# Tuning a minibinder against a Tc1-like transposase DDE domain protein

The target was a Tc1-like transposase DDE domain-containing protein from Cytophagales.

Target sequence: MLLTLWVCGLIELYFADEVGFTQQPYVPYGWQKKHHPLLLPARTTTKRLNPLGLLRLDNHLTVYPSEKAFIVDSLTHFVQQGHPKPVTIVLDNSPIHRCQLVYNQLASWEEQDMYLFFLPAYSPHLNPIEILWRFIKYRWLKKVHYLSWSRLRKAIFAIIKSFGQEYRIDFTDLQSKNILQFNSA

Starting binder: NDEEALEELSKLVQKFLKLFFKYNRIVNFDKDVSKEDLKKMYDKMQKVFDEIFDFAKKNGMKIDDLKLLQ

Modelled complex:
């Protein structure tokens, strides 16, 4: 139903999710079998980037940095940016998305013509933003980017900033399949 | 009157979204709603969804015309 309305140009449709990025220590392959690599000190493991992404299937991406933390603050800011059409946000069914803080905001966001849709349990494959996270982590980020936190962070933001131009994903097959699935459901 | 038709279509879309969002919220947050009440809500939601496309067809609206609403 939602994908059909988006294809018809009646709504804006965003797929939202958080993602975590951490630096992993480089260890030569043969050393991993014969040595117990020392765990990094707890202080080095605190370097994380946990952005919230809002993906459109036409390769438009909005990102909120993890320092602003919470999905409630990010979505409240997002709706205030002004949208010419009703806005629909698709979220997975995780406890952090279904919490009382999110629930308490639903009516206020609806008054601003923004609506949250929660995916059914056991349906993470229905959220196309997971494809984006895999492309960033395993296709577009290279081993050289993991040599330092500064390099990794710069590479992540460069990819995000260039998404829709230099970095693209073809969602055409997903759009066709989702239209058929929504009509049959 | 094209402007009146577009405004009416927008009202139907908003009506559908309120029903669809309410249905989805109940399924995820309200564990005590009966299956019969959920079915009634789903049927009402589906009826409004069909009305959107019936109205668009009756008024000669195409996908490209609908995208021009913005």
């Amino acid at each position: 139903m939602l994908l059909t309305l988006w294809v018809c140009g009646l709504i804006e449709l965003y797929f939202a999710d958080e993602v975590g990025f951490t630096q992993q220590p480089y260890v030569p392959y043969g050393w991993q079998k014969k040595h117990h690599p020392l765990l990094l000190p707890a202080r080095t493991t605190t370097k994380r980037l946990n952005p919230l992404g809002l993906l459109r299937l036409d390769n438009h991406l909005t990102v909120y940095p993890s320092e602003k933390a919470f999905i409630v603050d990010s979505l409240t800011h997002f709706v205030q940016q002004g949208h010419p059409k009703p806005v629909t946000i698709v979220l997975d069914n995780s406890p952090i998305h279904r919490c009382q803080l999110v629930y308490n905001q639903l009516a206020s966001w609806e008054e601003q013509d923004m609506y949250l849709f929660f995916l059914p349990a056991y349906s993470p494959h229905l959220n196309p933003i997971e494809i984006l996270w895999r492309f960033i982590k395993y296709r577009w980020l290279k081993k050289v980017h993991y040599l330092s936190w500064s390099r990794l962070r710069k590479a992540i933001f460069a990819i995000i900033k260039s998404f829709g131009q230099e970095y693209r994903i073809d969602f055409t097959d997903l759009q066709s399949k989702n239209i058929l699935q929504f009509n049959s459901a | 009157n094209d402007e009146e038709a577009l405004e009416e279509l927008s009202k139907l879309v908003q009506k559908f979204l309120k029903l669809f969002f309410k249905y989805n919220r109940i399924v995820n947050f309200d564990k005590d709603v009966s299956k019969e009440d959920l079915k009634k809500m789903y049927d009402k939601m589906q009826k409004v969804f069909d009305e959107i496309f019936d109205f668009a067809k009756k008024n000669g609206m195409k996908i490209d015309d609908l995208k021009l609403l913005q």

All structures and outcomes here are a model's predictions, and none has been verified by experiment.

## Trial 1

F29Y/K67E/Q70I decreased predicted affinity. In the binder's first helix, Tyr29 kept phenylalanine's contacts with target Arg98, Tyr103 and Phe118 and added hydrogen bonds to the backbone of His97 and Arg98. Near the binder's C-terminus, however, Glu67 lost lysine's faint contact with target residues 7–9, and Ile70 lost glutamine's contact with Lys85. Those losses, or the cost of stripping water from the new hydroxyl, may have outweighed the added bonds.

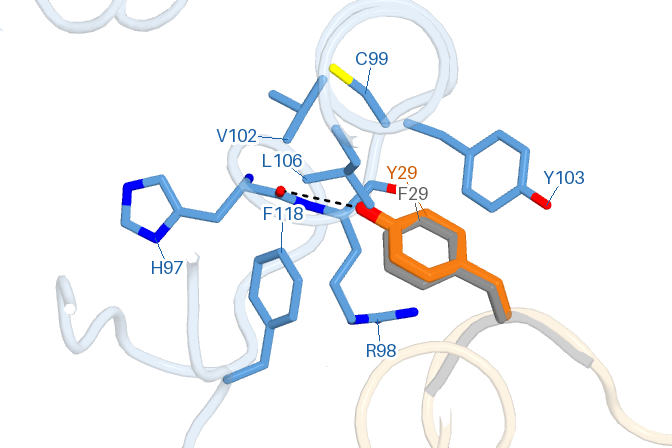
F29Y beside target His97, Arg98, Tyr103 and Phe118, with the old side chain gray, the new one orange and target residues blue. Each close-up shows one of several predicted models, with close polar atoms joined by dashes; only those that persist from model to model count as bonds in the text.

## Trial 2

Q14K/F20M left predicted affinity about the same. In helix 1, Gln14 had only grazed target Asp113, whereas the positively charged Lys14 formed a salt bridge with it and reached Pro86. Met20 held on to target Leu2 and Phe117 but lost Met1. Gain and loss may have cancelled, and the starting design remained the baseline.

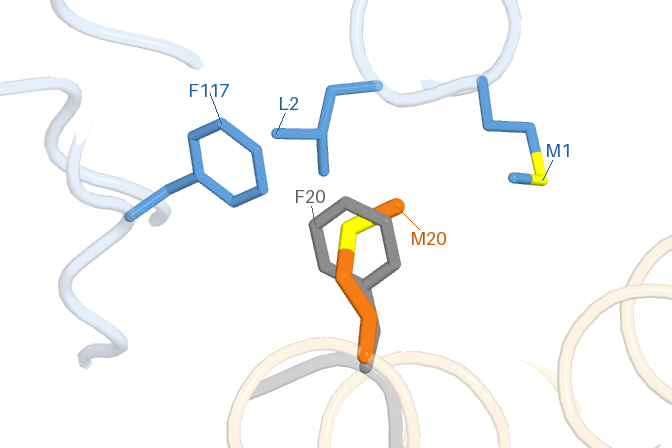
F20M near target Met1, Leu2 and Phe117.

## Trial 3

Predicted affinity increased with K18R/F20Y/F49Y, which became the baseline. Arg18 rested against target Tyr115, which lysine had only brushed, plausibly because arginine's flat guanidinium group suits an aromatic ring. Tyr20 preserved the contacts with target Met1, Leu2 and Phe117, while Tyr49 in helix 2 kept Met1 and Leu5 but lost Thr4. Arg18 made the clearest contact gain, though it was not tested alone.

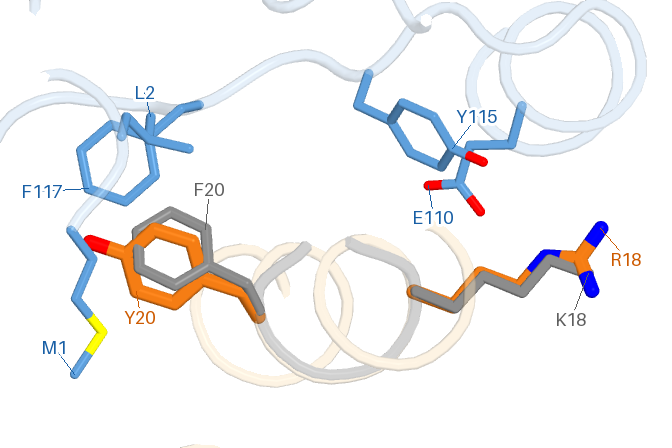
F20Y and K18R with target Met1, Leu2, Glu110, Tyr115 and Phe117.

## Trial 4

F21Y/F53V brought a large decrease in predicted affinity. Binder Phe21 had lain against target Leu2, Thr88 and the strand running from Tyr115 to Phe117. Tyr21 gave up Leu2, Thr88 and Phe117, reaching Glu110 and hydrogen-bonding to the backbone of Leu106. In helix 2, the smaller Val53 lost phenylalanine's hold on target Leu5 and Cys8. The whole binder shifted, perhaps because two hydrophobic anchors had been disturbed at once.

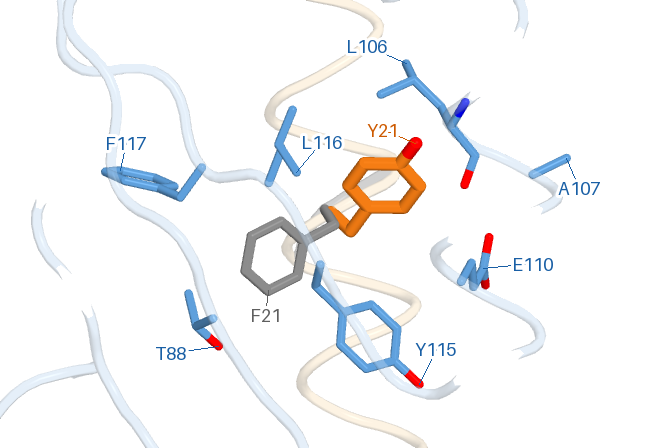
F21Y among target Leu106, Glu110, Tyr115, Leu116 and Phe117.

## Trial 5

With L17F/Y20I/L68Q, predicted affinity decreased. Binder Phe17 touched target Ile11, Pro86 and Tyr115 just as leucine had, so its extra bulk found no new partner. Ile20 lost target Met1, and binder position 68 in helix 3 stayed off the interface. With other binder residues gaining contacts, the cause was unclear.

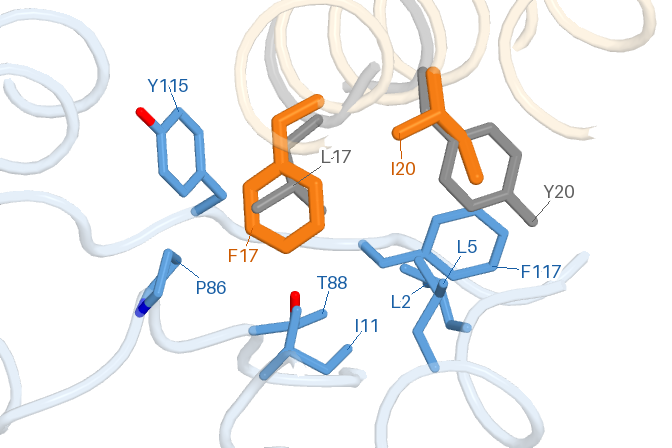
L17F and Y20I facing target Leu2, Ile11, Pro86, Tyr115 and Phe117.

## Trial 6

V13A/F29M/Q46M also decreased predicted affinity. Binder Ala13 hardly reached target Leu10, which valine had covered. Met29 retained target Tyr103 but lost Arg98 and Phe118. Met46 settled against target Met1, while binder Met45 lost that same contact. Thinner hydrophobic packing along helix 1 was a likely cause.

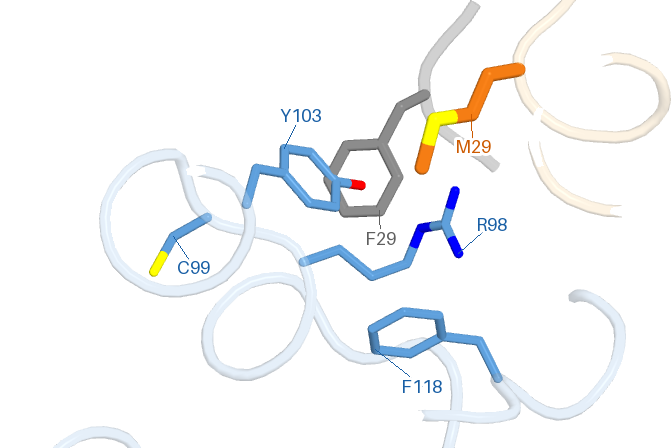
F29M near target Arg98, Tyr103 and Phe118.

## Trial 7

S10M/F21R increased predicted affinity and was carried forward. Binder Ser10 had made no lasting contact, but the longer, nonpolar Met10 reached target Pro86. Arg21 surrendered most of phenylalanine's contacts, yet stayed against target Phe117 and formed a salt bridge with Glu110. Arginine probably suited this border between greasy and acidic surface, with a hydrocarbon stem for one and a charged tip for the other. Nearby, binder Leu17 traded target Ile11 for Phe117.

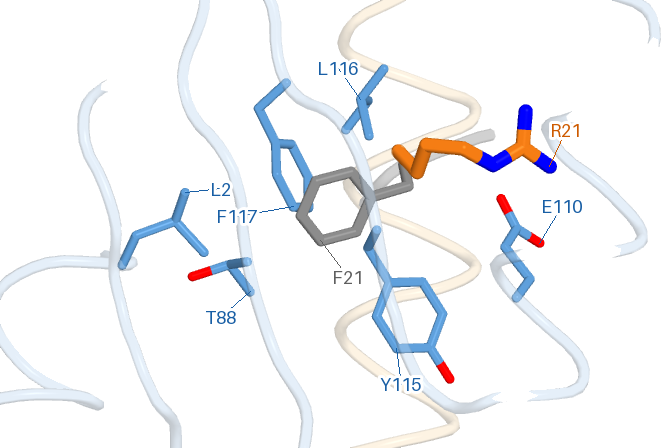
F21R with target Glu110, Tyr115, Leu116 and Phe117.

## Trial 8

Predicted affinity decreased sharply with N28F/F29Y/F53T. Binder Asn28 had hydrogen-bonded to target Asn93 and the backbone of Phe118. Phe28 spread over those residues, Leu119 and Pro120, but its ring could form neither bond. Tyr29 lost contact with target Asn93, and Thr53 lost Leu5 and Phe182. Both the missing hydrogen bonds and the missing ring at binder position 53 could have contributed.

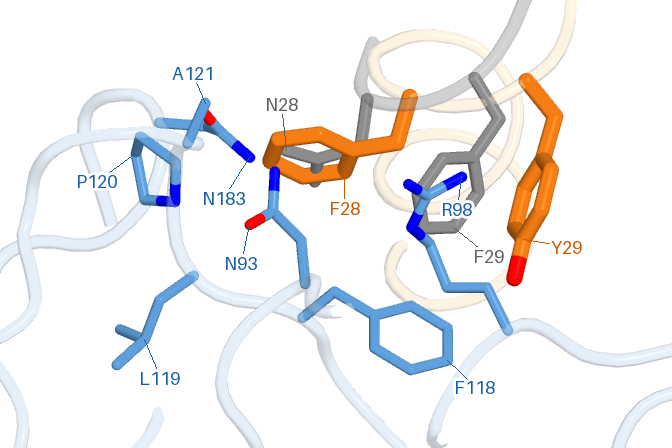
N28F and F29Y beside target Asn93, Arg98, Phe118, Leu119 and Pro120.

## Trial 9

M10A/Y20F/Y42L decreased predicted affinity. Binder Ala10 fell short of target Pro86, and Leu42 in helix 2 lost tyrosine's contact with Met1. Phe20 touched target Leu2 and Phe117 as Tyr20 had, so the two shortened side chains seemed the likelier cause. Binder Leu17 and Met45 also slipped off target Phe117 and Met1, respectively.

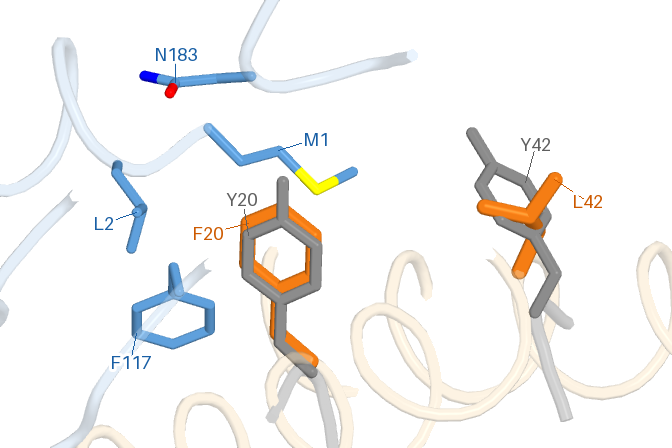
Y20F and Y42L near target Met1, Leu2 and Phe117.

## Trial 10

Q14Y/N24I/I63A led to a decrease in predicted affinity. Binder Tyr14 kept glutamine's hydrogen bond to target Asp113 and added Pro86 and Tyr115. Ala63, in a binder loop, still touched target Cys8 and gained a backbone hydrogen bond to Asn183. Ile24 remained against target Phe117 and Phe118 but lacked the amide with which asparagine had bonded to the Phe118 backbone. Leaving that strand edge unpaired may have cost more than the gains returned.

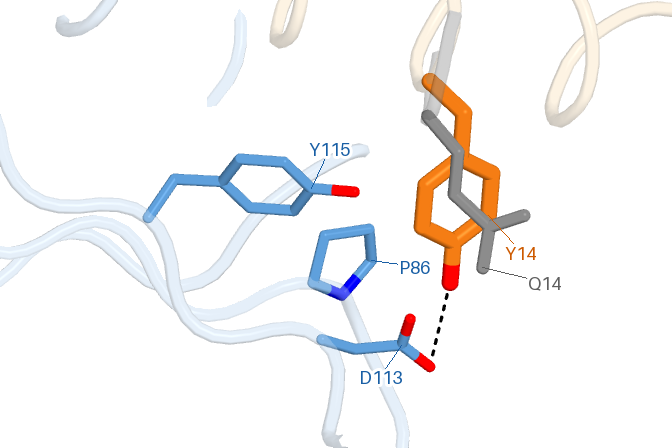
Q14Y with target Pro86, Asp113 and Tyr115.

## Trial 11

Predicted affinity decreased with V13I/N24I/F29L. Binder Ile13 added target Pro86 to valine's contact with Leu10. Ile24 again lacked the backbone hydrogen bond and now only skimmed target Phe117 and Phe118, while Leu29 lost Asn93, Arg98 and Phe118. Binder Asn28 also lost its bond to target Asn93, suggesting that this end of helix 1 had loosened.

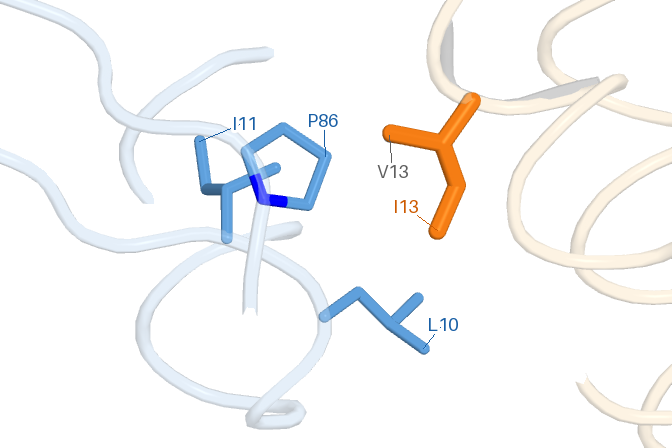
V13I beside target Leu10, Ile11 and Pro86.

## Trial 12

L17A/Y49L/L66E caused a large decrease in predicted affinity, and the binder could no longer be placed reliably. In the baseline, binder Leu17 had sat against target Pro86, Thr88, Tyr115 and Phe117, Tyr49 against Met1 and Leu5, and Leu66 against Leu10. Shrinking two of these side chains and charging the third probably weakened hydrophobic contacts on all three binder helices.

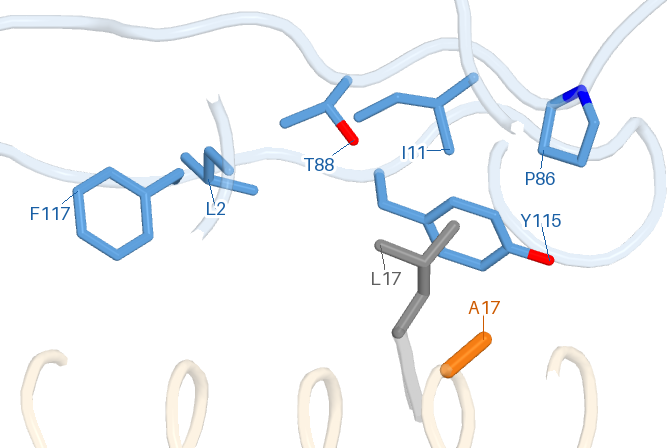
L17A at the site formed by target Pro86, Thr88, Tyr115 and Phe117.

## Trial 13

L17G/F53L likewise decreased predicted affinity steeply, leaving the binder's placement uncertain. Glycine removed the side chain that had met target Pro86, Thr88, Tyr115 and Phe117, and it also tends to destabilize helices. Leu53 replaced the ring that had touched target Leu5 and Phe182. Either substitution could have been responsible.

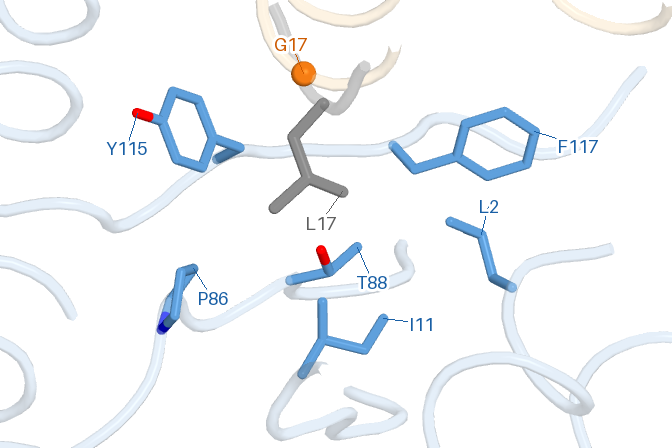
L17G opposite target Pro86, Thr88, Tyr115 and Phe117.

## Trial 14

Predicted affinity was essentially unchanged by Y20S/R21K/L66F, so the baseline stood. Binder Lys21 preserved arginine's salt bridge with target Glu110 and its contact with Phe117. Ser20 lost target Leu2 but kept Phe117 and hydrogen-bonded to Asn183, while Phe66 added Gly9 to Leu10. Binder Arg25 also paired with target Glu110, though Asn28 lost its bond to Asn93. Position 20 apparently did not need a ring in this setting.

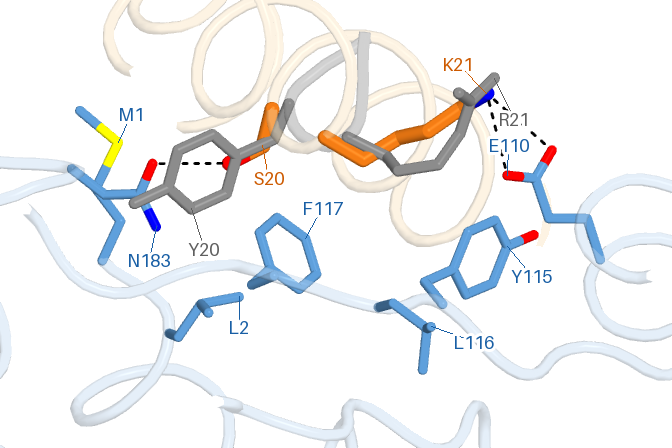
R21K and Y20S with target Leu2, Glu110, Phe117 and Asn183.

## Trial 15

Q14R/N28H/M45Y increased predicted affinity and became the baseline. Binder Arg14 turned glutamine's hydrogen bond with target Asp113 into a salt bridge and reached Pro86. His28 kept asparagine's hydrogen bonds to target Asn93 and the Phe118 backbone while also packing against both residues, offering a ring with the polarity that Phe28 had lacked. Tyr45 maintained methionine's contact with target Met1. Lysine had made the same salt bridge in trial 2 without a net gain, so that bridge alone may not explain the result.

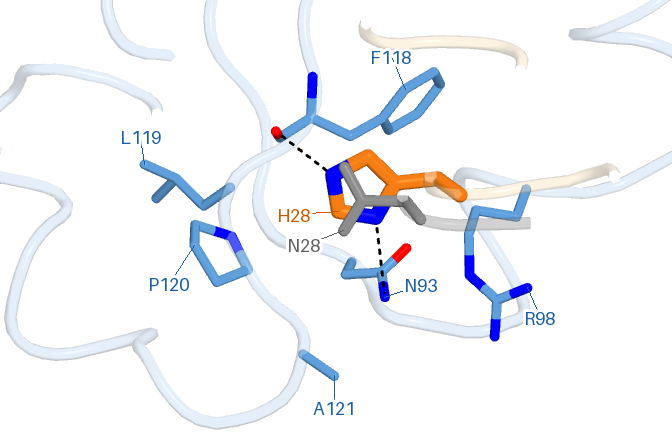
N28H among target Asn93, Arg98, Phe118 and Pro120.

## What the predictions favor

The best design came from trial 15 and carried S10M/Q14R/K18R/F20Y/F21R/N28H/M45Y/F49Y. Its predicted affinity was far higher than the starting design's, and its interface was modelled with confidence.

Final binder: NDEEALEELMKLVRKFLRLYRKYNRIVHFDKDVSKEDLKKMYDKYQKVYDEIFDFAKKNGMKIDDLKLLQ

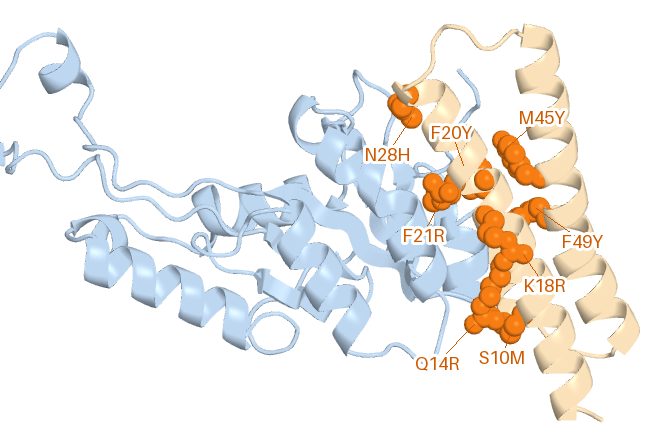
The final complex, with the target pale blue, the binder pale orange and side chains that differ from the start shown as orange spheres.

Because substitutions came in groups, the preferences at individual positions remain inferences. Binder helix 1 carried most of the interface. The predictions favored leucine at position 17 against target Pro86, Tyr115 and Phe117, with nonpolar side chains at 10 and 13 covering Leu10 and Pro86. They favored positive charges at binder positions 14 and 21, facing target Asp113 and Glu110, with arginine at 18 alongside. At the helix's far end, Asn24 and His28 supplied hydrogen bonds to the backbone of target Phe118, and Phe29 covered Arg98, Tyr103 and Phe118. Position 20 appeared more tolerant.

Elsewhere, the predictions favored aromatic residues at binder positions 45, 49 and 53 over the target's N-terminal Met1, Thr4 and Leu5, with hydrophobic residues at 63 and 66 near Cys8. They argued against shrinking binder Leu17 or Phe53, replacing Phe29, or putting side chains that cannot hydrogen-bond at positions 24 and 28.